Q: What is the target?

A: Bacterial aspartate 1-decarboxylase, which makes beta-alanine. The binder is a nanobody.

Q: The target sequence is: MQRNMLRAKLHRATVTQADLDYEGSCGIDEDLLDAADMREYEKIELYNVNNGERFSTYIIKGKRGSGEISLNGAAARRAHVGDKLIICTYAPMNEEEVANYKPKIVLLGDGNRIKEIKAV

The starting nanobody is: QVQLQESGGGLVQSGGSLRLSCAASRNVSKFFFLGWYRQAPGNQRELVASIYSDGSTRYVDSVKGRFTISRDIAENTVYLQMNSLNPEDTAVYYCKGIDTEGGGNHSYWGKGTQVTVSS

Backbone model:
């Protein structure tokens, strides 16, 4: 049996751009991707703390060191610049993997500065 | 200003081993992320292995089981132990750190060290 487990999270990421005219995706600063162990084209679930919207898209690489969290295309209708998102990835894991795994949880502060990389 | 300096690269035969070192001018425990990247000619720089502030590590699939990242807080050094090397591992290897000094996230890169694996 496989369980779909939280693998990684960017907690309270601030939206920095919203562009309806671009292909639907989420641009994330490459440094944040590295810190959260996330990859370009990985599916993400996004939860908007400000308005309660929940949606999914995929990652594209954002400018390294910029603090970028950009929403493009249809996703841009789900948030405004300045909104806080919880950005999660999930992965299927068997029982052995579940017993031995820890999710990578990155807490963000102002300007999408990394506050803590939480061990679980 | 934070400085990172790689050493330990060189020429090695296929199946051989090398240990890369990355000396930091700042306590390595202050970084939220420390990683080794590599860049072969004509390719983009790619993450190979990383160690996080909580001590956890991550590896790309192509090096899993062959490479080990570690840090020595007393020596302010990050290591990459590379075993069972093959010609596809040939690249310039870079050390990178991420911290949050001065508002926002800041990346610091070393100058790189060449690793060449002969067949």
């Amino acid at each position: 049996m496989q369980r779909n487990m939280l693998r990684a999270k960017l907690h309270r990421a601030t939206v920095t751009q919203a562009d309806l005219d671009y292909e639907g995706s989420c641009g994330i600063d490459e440094d944040l991707l590295d810190a959260a162990d996330m990859r370009e084209y990985e599916k993400i679930e996004l939860y908007n703390v400000n308005n309660g919207e929940r949606f999914s898209t995929y990652i594209i690489k954002g400018k390294r060191g910029s603090g970028e969290i950009s929403l493009n295309g249809a996703a841009a209708r789900r948030a405004h610049v300045g909104d806080k998102l919880i950005i999660c990835t999930y992965a299927p894991m068997n029982e052995e993997e579940v017993a031995n795994y820890k999710p990578k949880i990155v807490l963000l502060g102002d300007g999408n500065r990394i506050k803590e990389i939480k061990a679980v | 200003q934070v400085q990172l300096q790689e050493s330990g690269g060189g020429l090695v035969q296929s199946g051989g081993s090398l240990r890369l070192s990355c000396a930091a001018s700042r306590n390595v425990s202050k970084f939220f992320f420390l990683g080794w990247y590599r860049q072969a000619p004509g390719n983009q720089r790619e993450l190979v292995a990383s160690i996080y502030s909580d001590g956890s590590t991550r590896y790309v699939d192509s090096v899993k089981g062959r490479f080990t990242i570690s840090r020595d807080i007393a020596e302010n050094t990050v290591y990459l132990q590379m075993n069972s090397l093959n010609p596809e591992d040939t690249a310039v290897y870079y050390c990178k750190g991420i911290d949050t000094e001065g508002g926002g996230n800041h990346s610091y890169w070393g100058k790189g060290t060449q690793v060449t694996v002969s067949s």

Where do they meet?

A: At a site combining the target's acidic Asp31, Asp34 and Asp37 with Lys104 and a strand running through Arg113, Ile114 and Ile117. Numbering is sequential along each chain, not an antibody scheme. All structures and outcomes here are computed, not measured. Each candidate modifies the baseline, the best design so far.

Q: Does F32H/S53G favour binding or disfavour it?

A: Neither, the predictions suggest, so the baseline stays. In CDR1, Phe32 packs against target Ile114, Lys115 and Ile117; histidine keeps only Ile117, adding a hydrogen bond to its backbone. CDR2's Ser53 had little contact to lose. The pose shifts, and gains and losses may cancel.

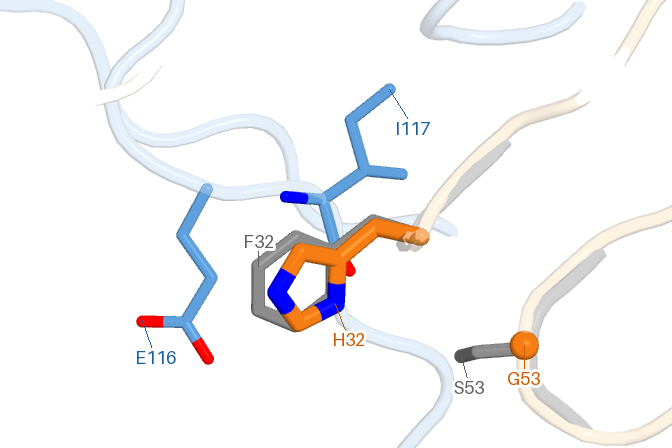
F32H/S53G near target Glu116 and Ile117, with the old binder laid onto the new pose, old side chains gray, new ones orange and target residues blue. These views use one predicted model apiece and draw its polar contacts as dashes; the text counts only contacts that most of the models share.

Q: True or false: F33D/G103Y binds less tightly than the baseline.

A: True, far less in the prediction, which finds no reliable pose. CDR1's Phe33 rests against target Asp34, where another carboxylate could be repelled. Tyrosine also adds bulk at CDR3's Gly103, near target Arg113.

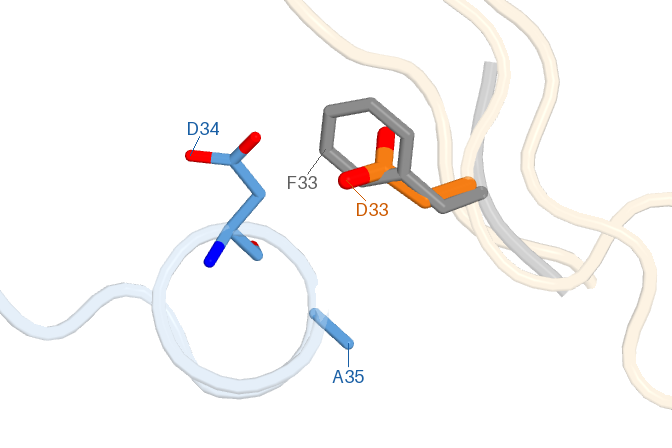
F33D overlaid on the baseline pose, beside target Asp34 and Ala35.

Q: Is K96Q/G104W a stronger or weaker binder?

A: Much weaker, as modelled, with no convincing placement. CDR3's Lys96 forms salt bridges with target Asp31 and Asp34, which neutral glutamine cannot make. Tryptophan may also restrict the loop at Gly104, which grazes target Arg113.

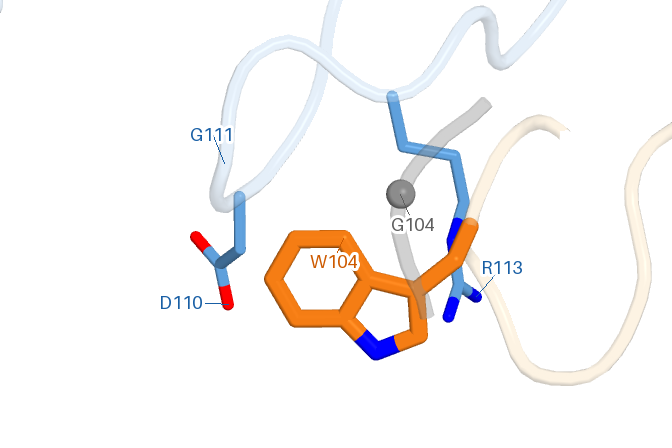
G104W overlaid on the baseline pose, near target Asp110, Gly111 and Arg113.

Q: Does Y52R/G103D favour binding?

A: It strongly disfavours predicted binding, leaving the pose uncertain. CDR2's Tyr52 hydrogen-bonds to the backbone of target Asp34 and packs against Ala35, Lys104 and Ile117. Arginine would trade that ring for positive charge near the target lysine. Asp103's separate effect is unknown.

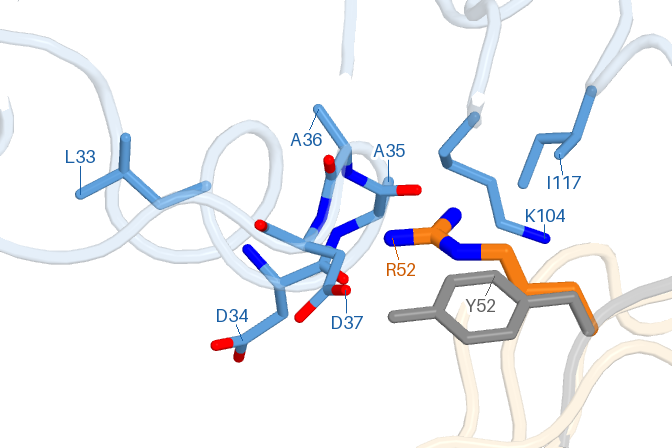
Y52R overlaid on the baseline pose, among target Asp34, Ala35, Lys104 and Ile117.

Q: True or false: T100N/G103D binds less tightly.

A: False; it is predicted to bind far more tightly and becomes the baseline. In CDR3, Thr100 packs against target Arg113 and Ile114, whereas Asn100 makes backbone-mediated hydrogen bonds with both. Binder Gly102 also bonds to Arg113, though Tyr52 loses its hydrogen bond. Asp103 only brushes Arg113, but its charge may suit that neighbour. Neither substitution earns the credit alone.

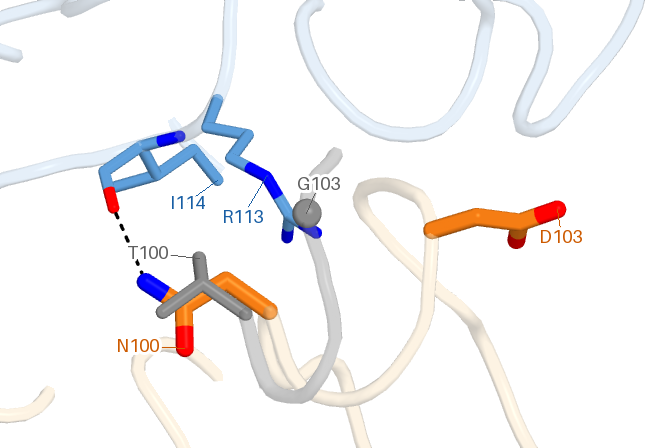
T100N/G103D beside target Arg113 and Ile114.

Q: Is F33L/N105I stronger or weaker?

A: Weaker, by prediction. Leu33 still packs against target Asp34. CDR3's Asn105 hydrogen-bonds to the target backbone at Asn112 and Ile114; isoleucine instead packs against target Asp31, Leu32 and Ile114. Binder Asn100 also loses its bond to Arg113, so packing may be a poor substitute for polar contacts here.

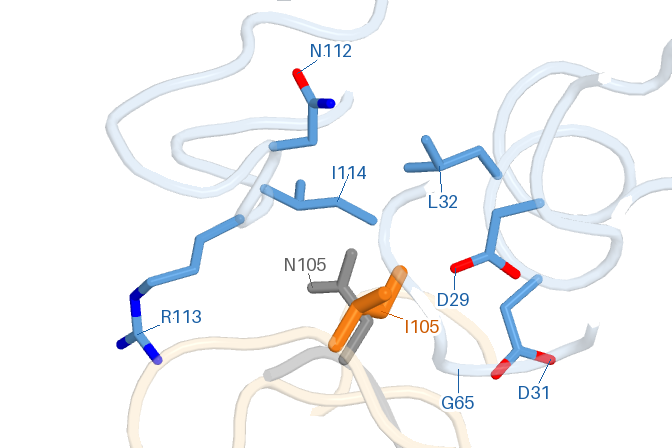
N105I among target Asp31, Leu32, Asn112 and Ile114.

Q: Does R58Y/H106Y help or hinder binding?

A: It greatly hinders computed binding, and no dependable pose emerges. CDR2's Arg58 forms a salt bridge with target Asp37 that tyrosine cannot replace. CDR3's His106 only skims target Asp31, though changing it could matter too.

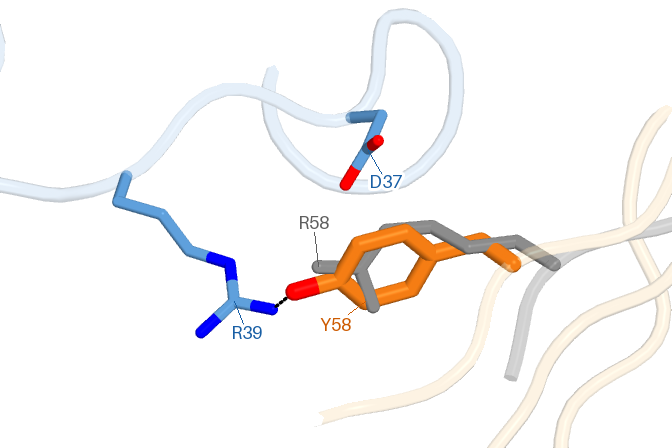
R58Y near target Asp37 and Arg39.

Q: True or false: F32L/I98L binds less tightly.

A: False; predicted binding is tighter, and both substitutions carry forward. Binder Leu32 keeps only target Ile114, while CDR3's Leu98 packs against Asp31 as isoleucine did. Binder Tyr52 regains its hydrogen bond and framework Trp109 meets target Arg64, although binder Asp54 loses its salt bridge to Lys104. The leucines may let the whole surface settle better.

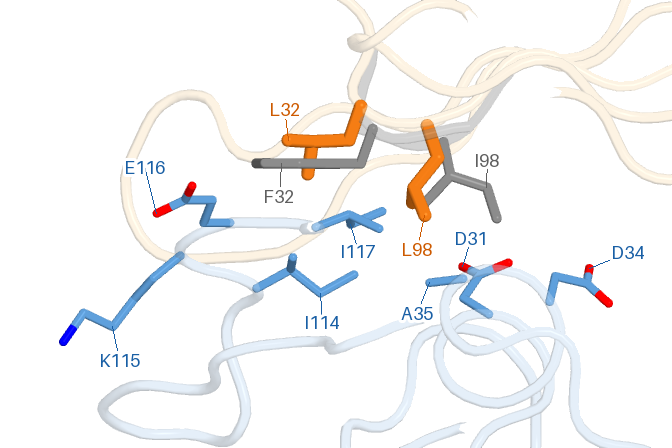
F32L/I98L near target Asp31, Ile114 and Ile117.

Q: Is S56V/N100W stronger or weaker?

A: Far weaker in the prediction, without a trustworthy pose. Valine lacks the hydroxyl that CDR2's Ser56 offers target Lys104, and bulky tryptophan may disrupt Asn100's bonds to target Arg113 and Ile114.

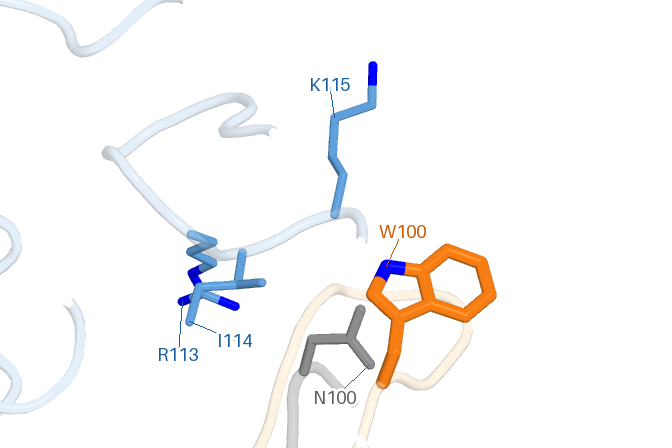
N100W beside target Arg113, Ile114 and Lys115.

Q: Does Y52W/S107I favour binding?

A: It heavily disfavours modelled binding. Trp52 retains target Lys104 and Ile117, but its hydrogen bond moves from Asp34's backbone to Ala35's. CDR3's Ser107 hydrogen-bonds to target Asp31; isoleucine merely packs there, a plausibly poor match for a carboxylate.

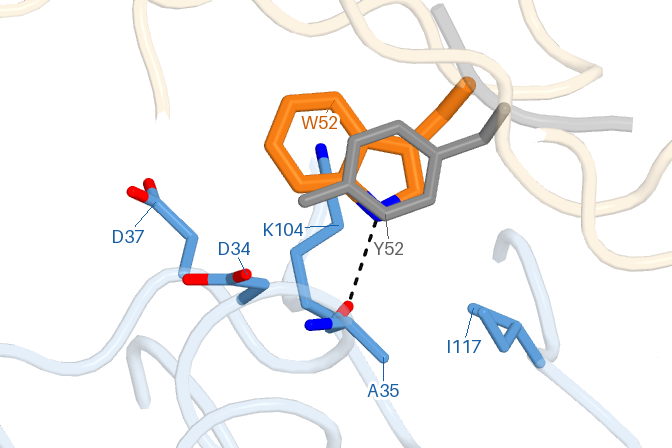
Y52W among target Asp34, Ala35, Asp37, Lys104 and Ile117.

Q: True or false: L32V/D54Q binds less tightly.

A: True, predicted binding is much poorer and the placement unresolved. Shorter valine may not reach target Ile114. CDR2's Asp54 now has little contact with target Lys104, but its charge could still help at a distance.

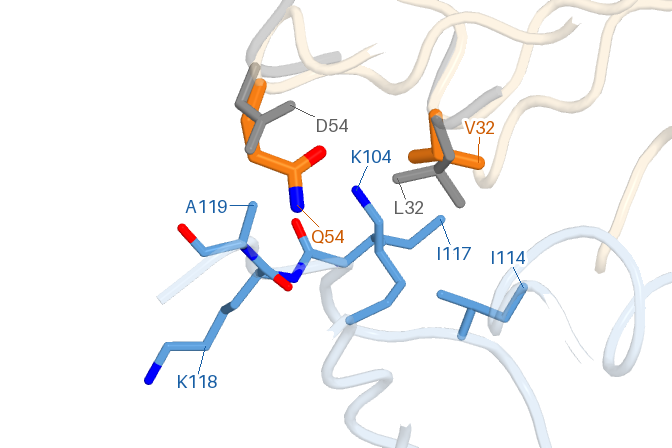
L32V/D54Q overlaid on the baseline pose, near target Lys104, Ile114 and Ala119.

Q: Is L32Y/L98I stronger or weaker?

A: Much weaker, as computed. Tyr32 adds packing with target Lys115 and Ile117 and a hydrogen bond to Lys115's backbone, while Ile98 still meets Asp31. Binder Asn100 and Trp109 lose packing against target Arg113 and Arg64, but the contacts don't readily explain so large a drop.

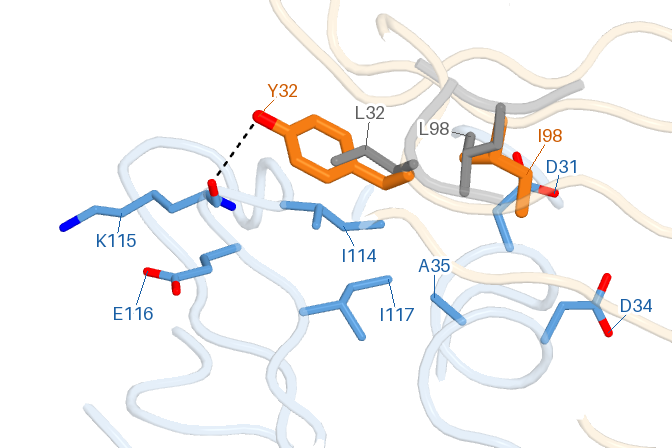
L32Y/L98I near target Asp31, Ile114, Lys115 and Ile117.

Q: Does F33N/N100Y favour binding or disfavour it?

A: It sharply disfavours predicted binding, with no credible pose. Asn33 removes the ring lying against target Asp34, while Tyr100 may be too large for asparagine's place along Arg113 and Ile114.

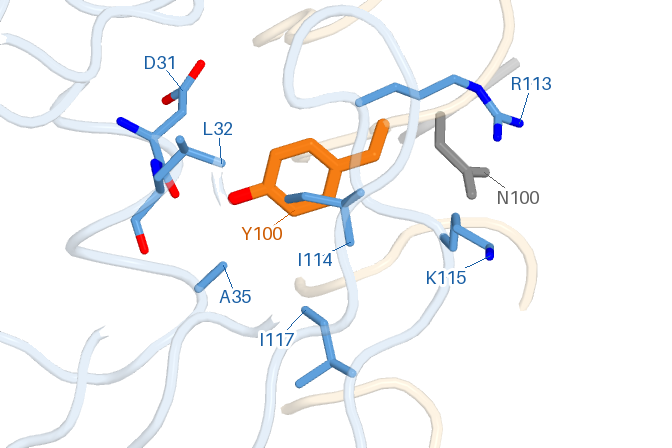
N100Y overlaid on the baseline pose, near target Arg113, Ile114 and Lys115.

Q: True or false: F33K/S107H binds less tightly.

A: True, far less by prediction, and the pose is unsettled. Lysine might seem suited to target Asp34, but binder Lys96 already pairs with it, and Phe33's packing is sacrificed. Histidine may not reproduce Ser107's short hydrogen bond to target Asp31.

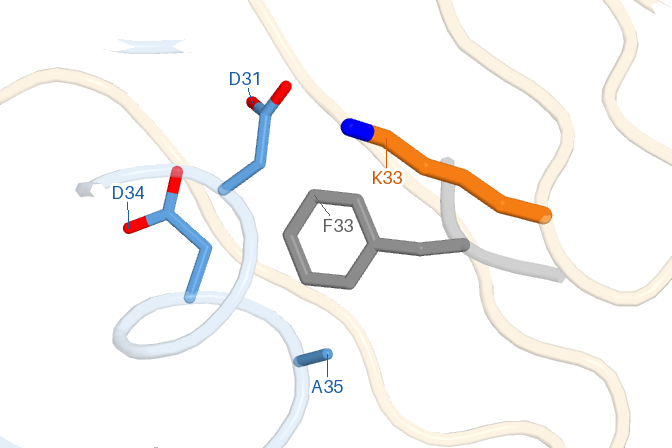
F33K beside target Asp31, Asp34 and Ala35.

Q: Is D54W/R58H stronger or weaker?

A: Far weaker, as modelled, with no clear binding position. Shorter, mostly neutral histidine is unlikely to keep Arg58's salt bridge to target Asp37 or its hydrogen bond to Lys102's backbone. Trp54 also replaces negative charge with bulk near target Lys104.

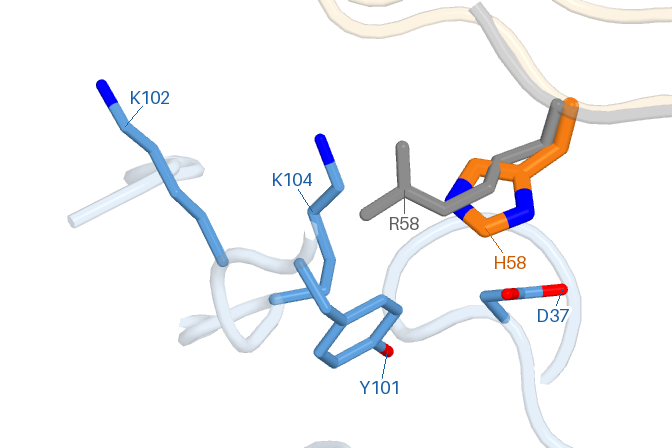
R58H overlaid on the baseline pose, near target Asp37, Lys102 and Lys104.

Q: Does R58T/S107N favour binding?

A: It strongly disfavours predicted binding. Thr58 still touches target Asp37 but loses the salt bridge and the bond to Lys102. Asn107 loses serine's hydrogen bond to target Asp31. Both acidic residues lose a partner, which probably contributes.

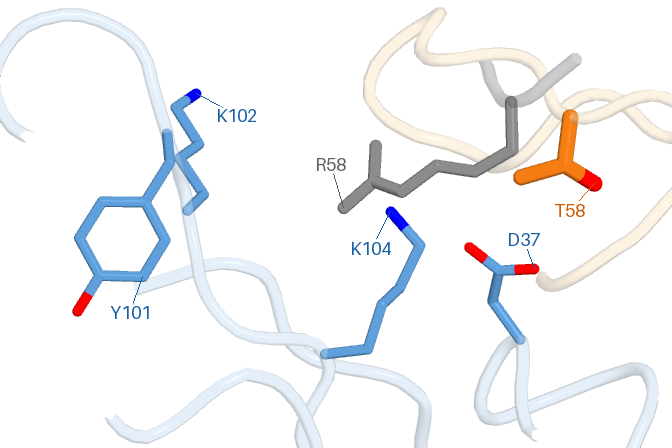
R58T near target Asp37, Tyr101, Lys102 and Lys104.

Q: Which design comes out best?

A: The one carrying F32L/I98L/T100N/G103D, predicted to bind far better than the start, with moderate confidence in its interface.

Its sequence is: QVQLQESGGGLVQSGGSLRLSCAASRNVSKFLFLGWYRQAPGNQRELVASIYSDGSTRYVDSVKGRFTISRDIAENTVYLQMNSLNPEDTAVYYCKGLDNEGDGNHSYWGKGTQVTVSS

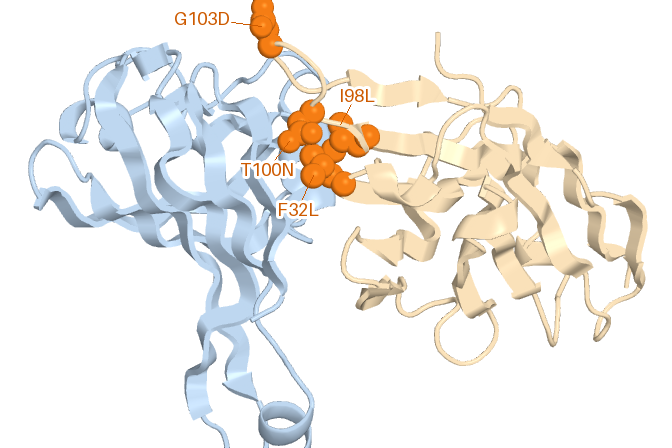
The final complex, with the target pale blue, the binder pale orange and substituted side chains as orange spheres.

Q: What does this target want from a binder?

A: The predictions favour charged and polar partners for its acidic patch: binder Lys96 for Asp31 and Asp34, Arg58 for Asp37, Ser107 for Asp31 and framework Tyr37 for Asp34. Along the target strand, they favour hydrogen bonding from binder Asn100, Gly102 and Asn105, with Asp103 nearby. Packing comes from binder Leu32, Leu98, Phe33 and Tyr52, and Ser56 supplies a hydroxyl for target Lys104.

They argue against large aromatics at binder position 100, charged or polar replacements for Phe33, replacing Tyr52, removing the positive charge at 58 or 96, and hydrophobic replacements for Ser56, Asn105 or Ser107. Because every candidate pairs two substitutions, these individual preferences remain inferences.